# Side-chain swaps at the interface of a minibinder and a bacterial DUF488 protein

## The starting interface

The starting design is an 81-residue helical minibinder that lays its second helix against a bacterial DUF488 family protein, with further contacts from a loop and its fourth helix. All structures and binding effects described here are computed predictions, and none has been measured.

Target sequence: MTDIRIKRIYEDAAESDGYRALVDRLWPRGISKDRAQLDEWAKDLSPSDEMRKEFGHDEDAWPHFQKAYRQHLTAKACQERMRELLEAAGDGALTLLFAAKNEERNNAIVLKDALEDMKSP

Starting binder sequence: MDEIDREFAELMRLLEEARAEDRATGEATEMDRRDLEALAMVASARLAFLRDPAERRRYHPRARLSVVGVFRMYLRRRRAR

Backbone model:
């Protein structure tokens, strides 16, 4: 069963990270593609520009963002991509990489929760 | 030709094929074209990284897809839209 983790992309890559997937829409500032050591850039699973702008820097928008992003992830194409991520990681770790400074309220946490639900159906 | 060189060659072939398809159909948006190039660059950077034997030993040994495999899957999804 896949071990789903989140990690800021600015932290050093580790072998224990397993399959490393960036889940941001935009390439993070200050990190080169070779240093990121990505297995995959899963842009298609990231929040839309509209969702990102609504959440922005407004903590009160967090519940709305979670709901909107969870709804977005229910699309058939997103569900298939999520299964592909789990399959790519296999029984190892899947590390969802993100750039946001807030490690408790970000897109990767929402995606992690959705992937955990998918493991349980 | 070693395995990494074969993957570079295949990556370049897939990239040029996708570029030609975009030119022929005219259906790709500017964002689609930017994404194609960005994802090819990510794949290229990963392959270059894996040429280093020290980095290769640190590579995730349980990955189920090759670098080119991930790019090929992206192209398949793009065509299905």
């Amino acid at each position: 069963m896949t071990d789903i983790r989140i990690k800021r992309i600015y932290e050093d890559a580790a072998e224990s990270d397993g399959y490393r997937a960036l889940v941001d829409r935009l390439w993070p500032r200050g990190i080169s593609k070779d240093r990121a050591q990505l297995d995959e850039w899963a842009k298609d699973l990231s929040p839309s520009d509209e969702m990102r702008k609504e959440f922005g820097h407004d903590e009160d928008a967090w519940p709305h963002f979670q709901k909107a992003y969870r709804q977005h992830l229910t699309a058939k194409a997103c569900q298939e991509r999520m299964r592909e991520l789990l399959e790519a990681a296999g029984d190892g770790a899947l590390t969802l990489l993100f750039a946001a400074k807030n490690e408790e309220r970000n897109n990767a946490i929402v995606l992690k929760d959705a992937l955990e639900d998918m493991k349980s159906p | 030709m070693d395995e990494i060189d074969r993957e570079f060659a295949e990556l370049m072939r897939l990239l040029e094929e996708a570029r030609a398809e975009d030119r022929a159909t005219g259906e790709a948006t500017e964002m689609d074209r930017r994404d194609l190039e960005a994802l090819a660059m990510v794949a290229s950077a990963r392959l270059a990284f894996l040429r280093d034997p020290a980095e290769r030993r640190r590579y995730h040994p349980r990955a189920r897809l090759s670098v080119v495999g991930v790019f090929r899957m992206y192209l398949r999804r793009r065509r299905a839209r």

Along helix 2, binder A38 and L39 rest against target W41, and binder V42 sits among target W27, K33, L38 and W41. Binder M41 and A45 both meet target K33, with A45 also touching target D34, while binder F49 lies against target Q37. Salt bridges flank this patch, joining binder D35 to target K43 and binder R46 to target D39.

In the loop, binder H60 contacts target G18 and Y19 and hydrogen-bonds to the Y19 backbone, and binder R64 leans on target E87. On helix 4, binder V70 meets target E40, and binder R77 pairs with target D44 and E84 while lying against the like-charged target R81.

## Helix 2 and the binder loop

Trial 1 combines the binder swaps A45I, R46Y and H60G. Modelled with the target, this variant is seemingly a weaker binder than the starting design. It cannot be placed reliably, so its contacts are unknown. The swaps add bulk beside target K33 and D34, remove the charge that pairs with target D39, and delete the ring beside target G18 and Y19. Any of these could contribute, and the starting design remains the parent sequence, the best so far and the basis for the next trial.

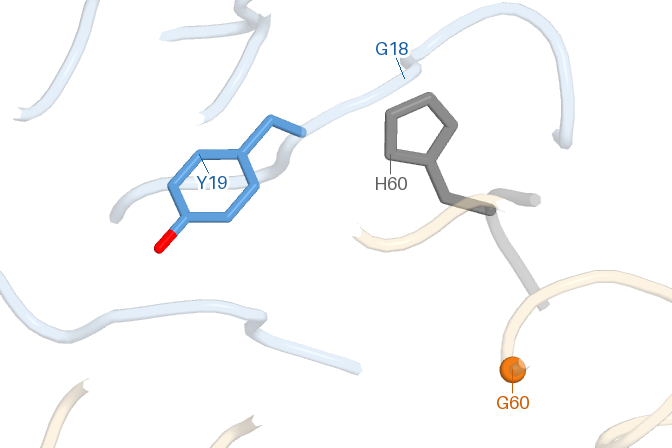
The H60G swap of trial 1, laid onto the parent's pose near target G18 and Y19, with the old side chain in gray, the new residue in orange and target residues in blue. These views use one predicted model apiece and draw its polar contacts as dashes; a bond that most other predictions lack is treated as absent in the text.

In trial 2, grafting H60G alone onto the parent sequence is predicted to loosen its grip on the target. Again no dependable binding arrangement emerges. Glycine can reproduce neither the histidine's contact with target G18 and Y19 nor its side-chain hydrogen bond, and it makes a loop more flexible. The histidine therefore seems useful in the starting arrangement, and it stays.

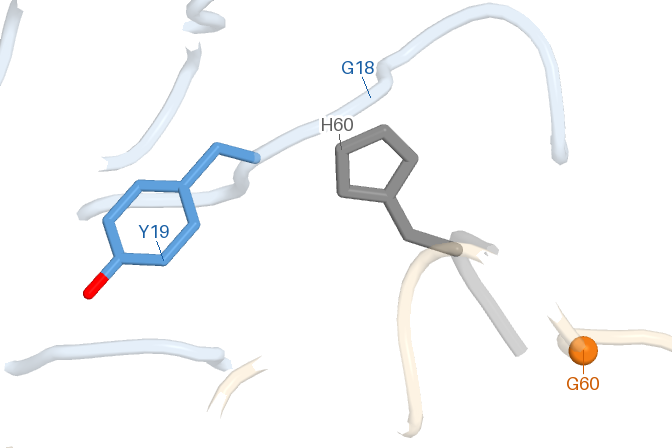
H60G laid onto the parent's pose, beside target G18 and Y19.

## Helix 2 around target K33, W41 and K43

Given D35W in trial 3, binding is expected to diminish. The binder's aspartate lies against target K43 and pairs with its charge, whereas the tryptophan variant has no trustworthy placement. A large, neutral ring is plausibly a poor substitute for a small acid beside this lysine, and the swap is dropped.

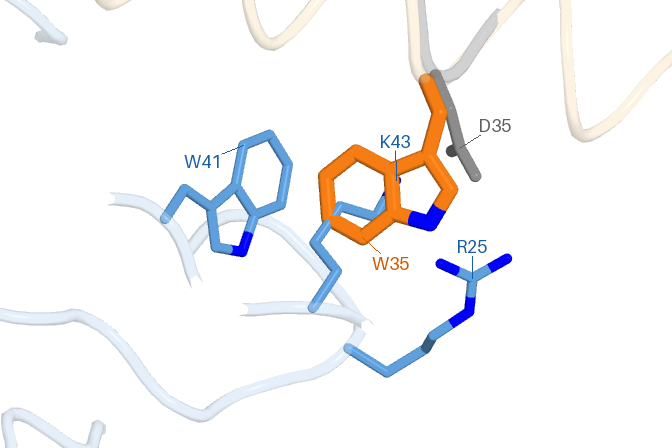
D35W laid onto the parent's pose, with target R25, W41 and K43.

Trial 4 introduces D35N, L39S and R57N, which together appear to impair predicted binding. The variant's position on the target is uncertain. D35N removes the charge facing target K43, L39S shortens a side chain resting on target W41, and R57N alters a helix 3 residue with no stable target contact. Their effects cannot be separated, and none is kept.

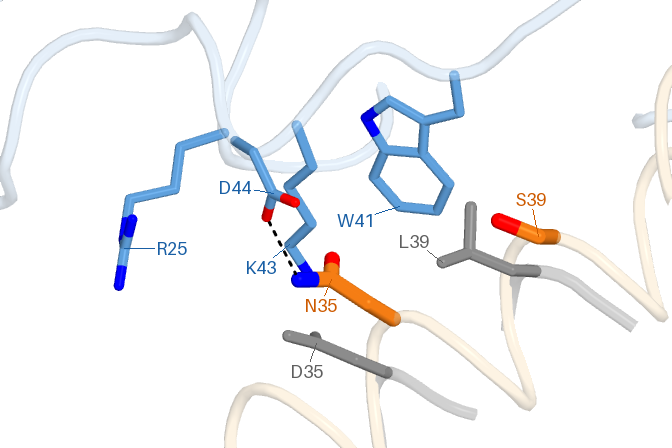
D35N and L39S, with target R25, W41, K43 and D44.

Upon L39Q in trial 5, the complex is predicted to form far more readily. Leucine simply rests against target W41, whereas glutamine hydrogen-bonds to that residue's backbone. Its amide probably satisfies a polar backbone group that a hydrocarbon side chain cannot. The gain comes even though binder H60 no longer nestles against target G18 and Y19, and binder D35 gives up close packing with target K43 while keeping the salt bridge. The L39Q variant becomes the parent sequence.

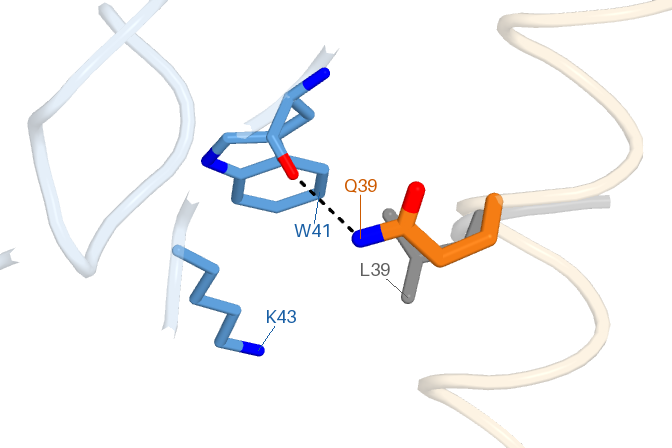
L39Q beside target W41 and K43.

Trial 6 tests M41E, and the modelled variant is seemingly a stronger binder. Like methionine, glutamate lies along target K33, but it also forms a salt bridge with the lysine's amino group. Adding a complementary charge while preserving the contact is the likely benefit. M41E joins L39Q in the parent sequence.

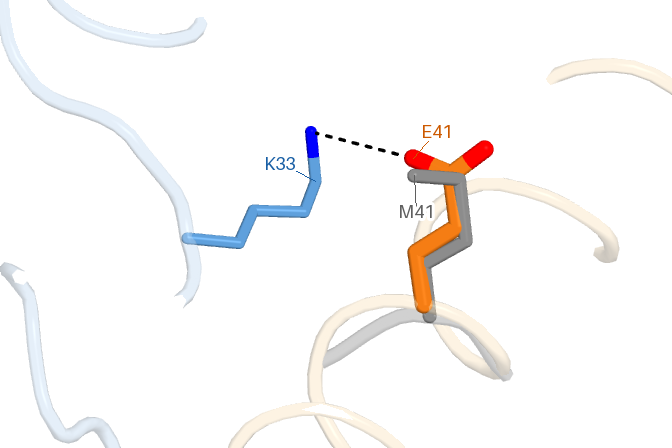
M41E beside target K33.

In trial 7, grafting A38D onto the parent sequence leaves its predicted grip about the same. The aspartate keeps alanine's contact with target W41 and adds salt bridges to target K33 and K43. These contacts alone do not explain the flat result, although the cost of stripping water from a carboxylate may offset them. The binder retains A38.

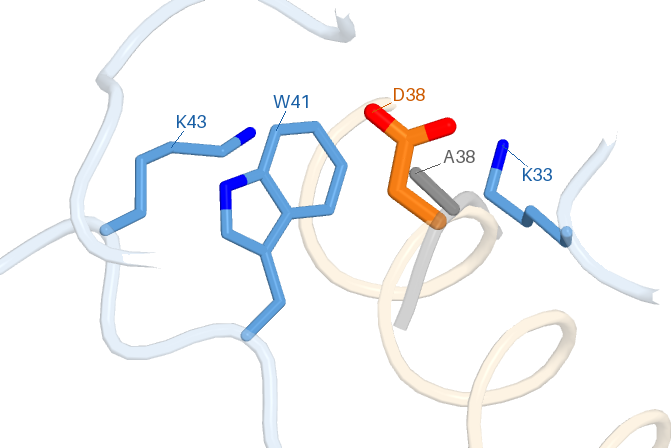
A38D among target K33, W41 and K43.

With D35E in trial 8, binding is expected to be essentially unaltered. The longer acid only grazes target K43, where aspartate forms a salt bridge, and binder V42 picks up contact with target W27. Either this compensates or the salt bridge itself is dispensable so long as an acid occupies the position. D35 stays in the parent sequence.

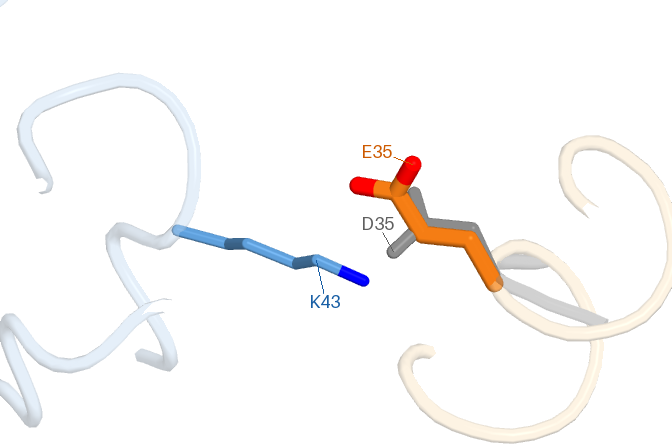
D35E beside target K43.

In trial 9, V42M appears to impair computed binding severely. The parent's valine sits against target K33, L38 and W41. Methionine still meets target K33 and L38 but exchanges W41 for E40. New contacts elsewhere, between binder D35 and target K43 and between binder M73 and target E84, do not rescue the variant. The site probably fits a compact, branched side chain better than a long, flexible one, and valine is retained.

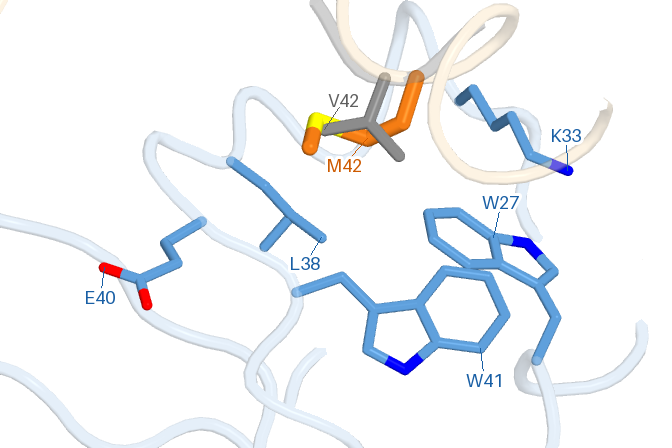
V42M among target W27, K33, L38, E40 and W41.

Upon Q39V in trial 10, the modelled complex forms far less readily. The hydrogen bond to the backbone of target W41 disappears, and valine finds no lasting contact in its place. Together with the leucine comparison, this suggests that binder position 39 needs both reach and a suitable polar tip. Q39 is kept.

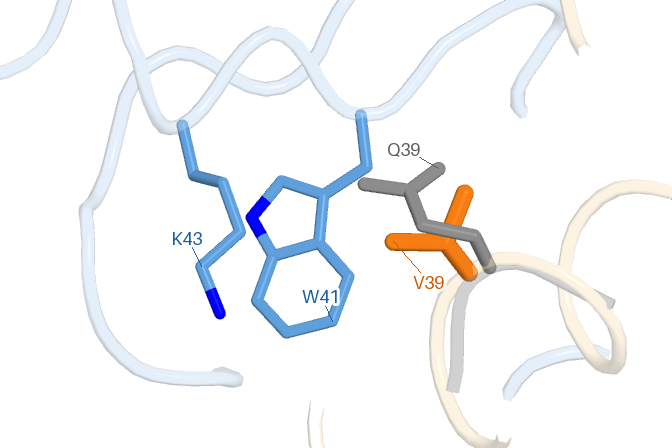
Q39V beside target W41 and K43.

## The flanking contacts and the middle of helix 2

Trial 11 combines R58Y, R64V and R77L, giving a variant that is modelled as a much weaker binder. No reliable docked arrangement is found. In the parent, binder R58 only brushes target E15, binder R64 leans on target E87, and binder R77 forms salt bridges with target D44 and E84. Removing positive charge opposite these acidic residues is a plausible cause, though no single swap is isolated. All three are discarded.

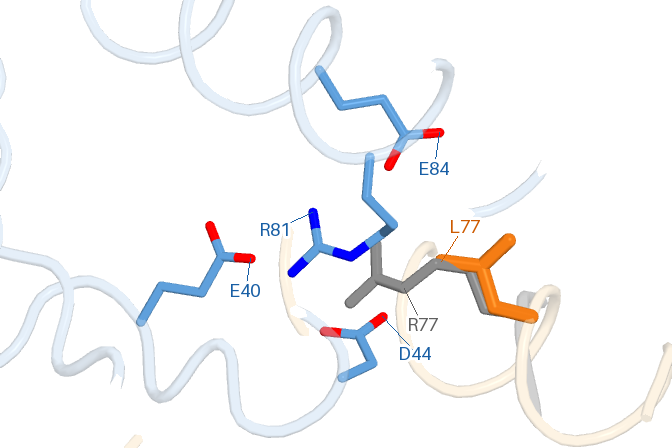
R77L laid onto the parent's pose, with target E40, D44, R81 and E84.

In trial 12, grafting D35Y onto the parent sequence is predicted to loosen its grip greatly. Tyrosine gives up the salt bridge to target K43, instead lying against target W41 and K43 and hydrogen-bonding to their backbones. Meanwhile binder V42 trades target W41 for W27, and binder V70 loses target E40. As with tryptophan, a neutral aromatic ring seems to suit this position less than an acid, perhaps because its bulk disturbs the fit elsewhere. The swap is not kept.

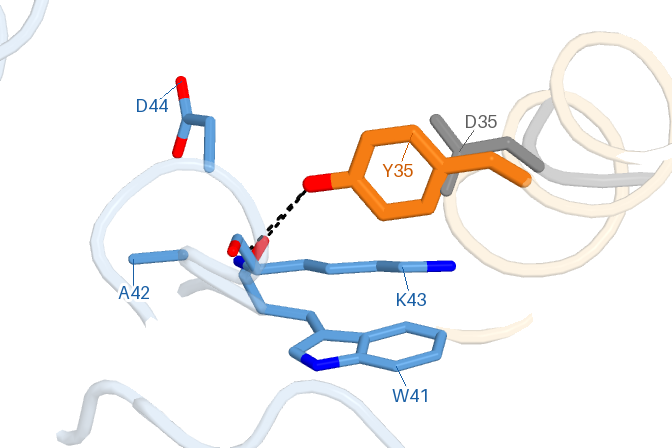
D35Y with target W41, A42, K43 and D44.

Given Q39R in trial 13, binding is expected to be sharply diminished. The variant cannot be positioned with confidence. Arginine can donate hydrogen bonds, but it is longer than the glutamine that engages the backbone of target W41, and it would bring positive charge near target K43. Polarity alone thus seems insufficient, and the parent sequence stands.

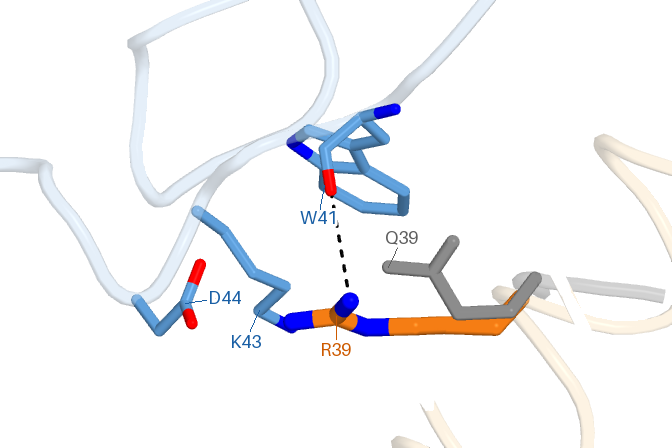
Q39R with target W41, K43 and D44.

Trial 14 brings together A38R, V42M and Y59R, which appear to impair predicted binding heavily. The variant's contacts are unresolved. V42M is already unfavorable alone and could account for the result. A38R also puts a long cation near target K33 and K43, while Y59R changes a loop residue with no persistent target contact, but their separate effects are unknown. None is carried forward.

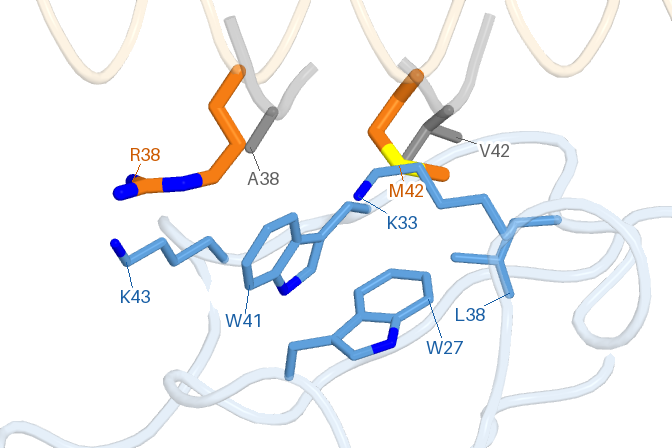
V42M and A38R among target W27, K33, L38, W41 and K43.

## The ends of helix 2, helix 3 and the loop

Upon M31E, F49R and H60G in trial 15, the complex is predicted to form more readily. Binder M31 has no regular partner, whereas E31 forms a salt bridge with target R25. Binder R49 preserves phenylalanine's contact with target Q37 and adds a hydrogen bond to the backbone of target L38. Binder H60 has no stable contact in this parent, which may explain why glycine is accommodated here but not in trial 2. G60 itself only skims target D91 and G92.

The binder also shifts on the target. Its R46 settles against target D39, and its R58 hydrogen-bonds to the backbone of target G18 while approaching the like-charged target R20. In exchange, binder E41 loses its salt bridge to target K33, binder A45 leaves that lysine, and binder V42 leaves target W41. The new polar contacts may drive the gain, but no swap can be credited alone. All three enter the parent sequence.

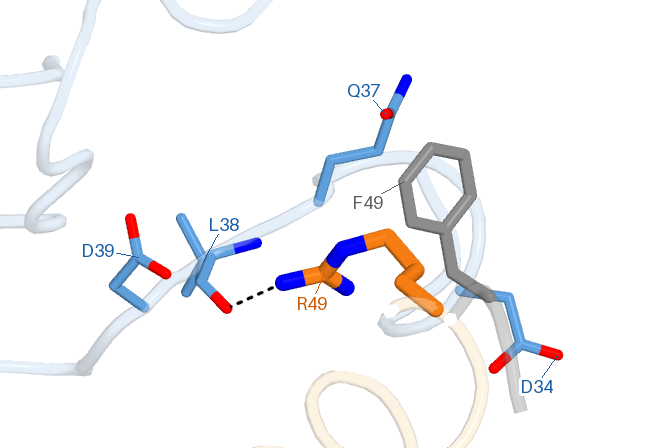
F49R with target D34, Q37, L38 and D39.

Trial 16 combines E31V, A38V and R58P, and the modelled variant is seemingly a much weaker binder. Binder V31 loses the salt bridge to target R25, while binder V38 touches target W27 and K33 as well as W41. Binder P58 only grazes target E15 and G18, giving up arginine's closer contact with E15, its hydrogen bond to G18 and its salt bridge to target D39. Proline may also distort helix 3.

The pose moves, and binder Y59 loses its contact with target Y19 and its hydrogen bond to target D39. Binder R57 parts from target E15 to lie against the like-charged target R20. Although binder E41 regains its pairing with target K33, the combined polar losses probably dominate. The parent sequence is unchanged.

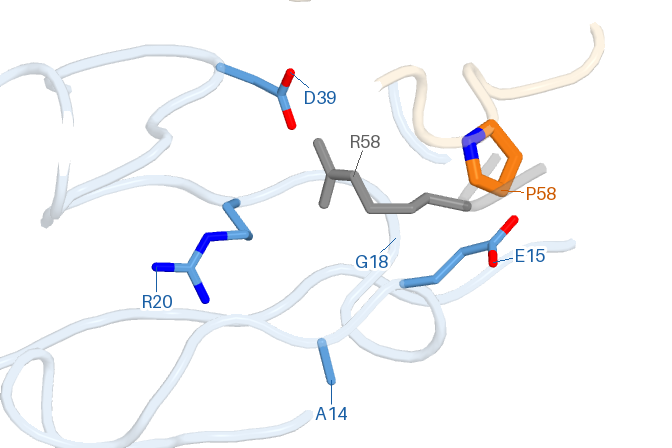
R58P with target A14, E15, G18, R20 and D39.

## The surface around target L38, D39 and E40

In trial 17, grafting V42F onto the parent sequence greatly loosens its predicted grip. Valine fits among target W27, K33 and L38, whereas the phenylalanine variant finds no convincing placement. Read alongside V42M, this points to a site with little room for a larger side chain, even a hydrophobic one. V42 stays.

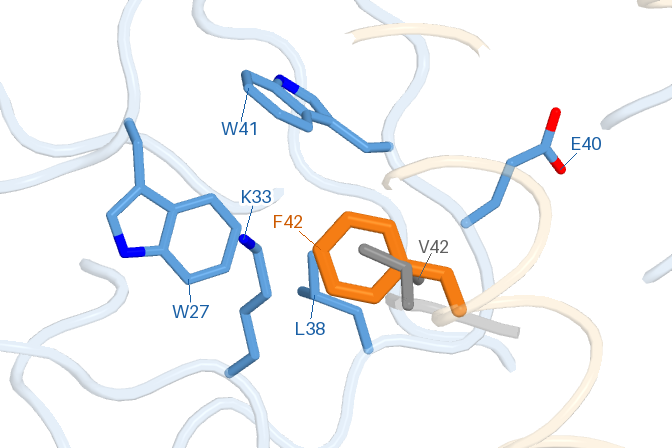
V42F among target W27, K33, L38, E40 and W41.

Given R46Y in trial 18, binding is expected to fall steeply. Tyrosine still touches target D39 but cannot replace arginine's salt bridge. Binder R57 and R58 also lose their salt bridges to target E15 and D39, respectively, and binder Y59 leaves target Y19. Binder E41 regains its salt bridge to target K33 and binder V42 its contact with target W41, without making up the difference. R46 probably helps hold the arrangement in which helix 3 engages the target, and it is retained.

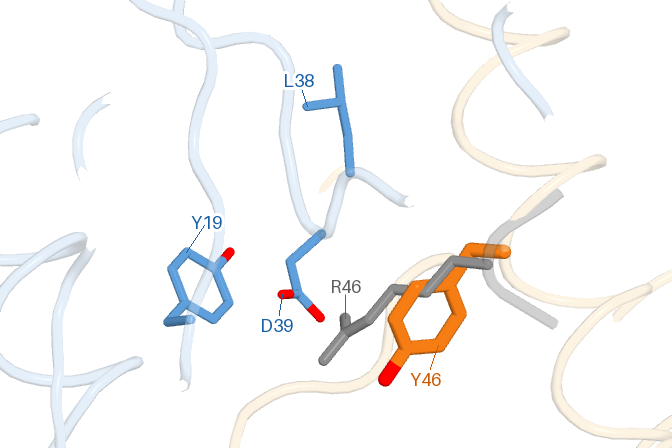
R46Y with target Y19, L38 and D39.

Trial 19 introduces V42F, R58N and V70F, which appear to impair modelled binding severely. The geometry of the complex is uncertain. V42F is strongly unfavorable alone and may be explanation enough. R58N removes a charge paired with target D39, and V70F adds bulk against target E40, but neither is tested separately. The swaps are dropped.

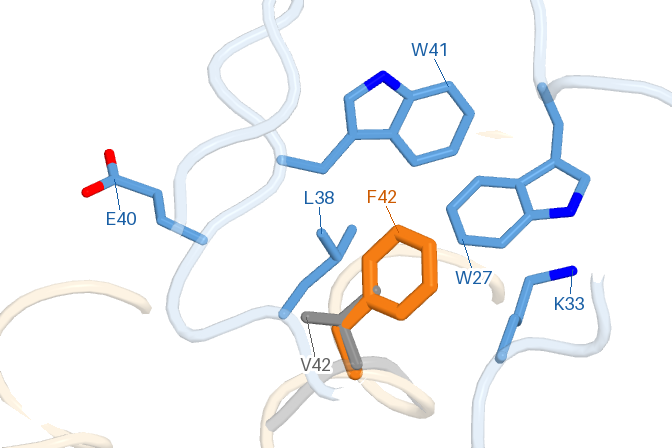
The V42F swap of trial 19, with target W27, K33, L38, E40 and W41.

## The interface as a whole

The best design in the series is the trial 15 variant, which carries M31E, L39Q, M41E, F49R and H60G. It is predicted to bind far better than the starting design, and its interface is modelled with confidence.

Final binder sequence: MDEIDREFAELMRLLEEARAEDRATGEATEEDRRDLEAQAEVASARLARLRDPAERRRYGPRARLSVVGVFRMYLRRRRAR

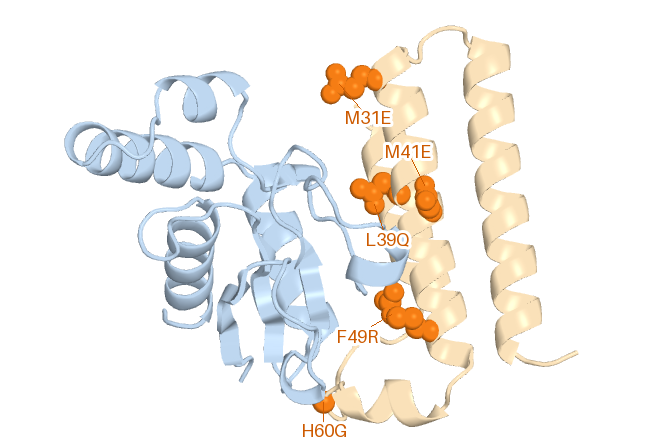
The whole final complex, with the target in pale blue, the binder in pale orange and the side chains that differ from the start as orange spheres.

The predictions favor a helix 2 with compact side chains at its center and well-matched polar ones around them. The clearest preferences are glutamine at binder position 39, reaching the backbone of target W41, valine at binder position 42, against target W27, K33 and L38, and arginine at binder position 46, paired with target D39. Acids suit the side facing the target's lysines. Either aspartate or glutamate serves at binder position 35, and glutamate is favored over methionine at 41, although its salt bridge does not persist in the final pose. Alanine and aspartate fare alike at binder position 38.

Support for the periphery comes from combined swaps and modelled contacts, so it is less specific. Binder E31 pairs with target R25, and binder R49 reaches the backbone of target L38. Binder R57, R58 and Y59 engage the surface around target E15, Y19 and D39, and binder P61 to R64 run along target A88, A89 and D91. On helix 4, binder V70 meets target E40 and binder R77 pairs with target D44 and E84.

On the binder, the predictions argue against aromatic rings at position 35, larger side chains at 42, hydrophobic or positively charged replacements for Q39, and removal of the arginines that pair with the target's acids. They favor added polar contacts where these preserve the close fit of helix 2, but an extra contact alone does not ensure better predicted binding.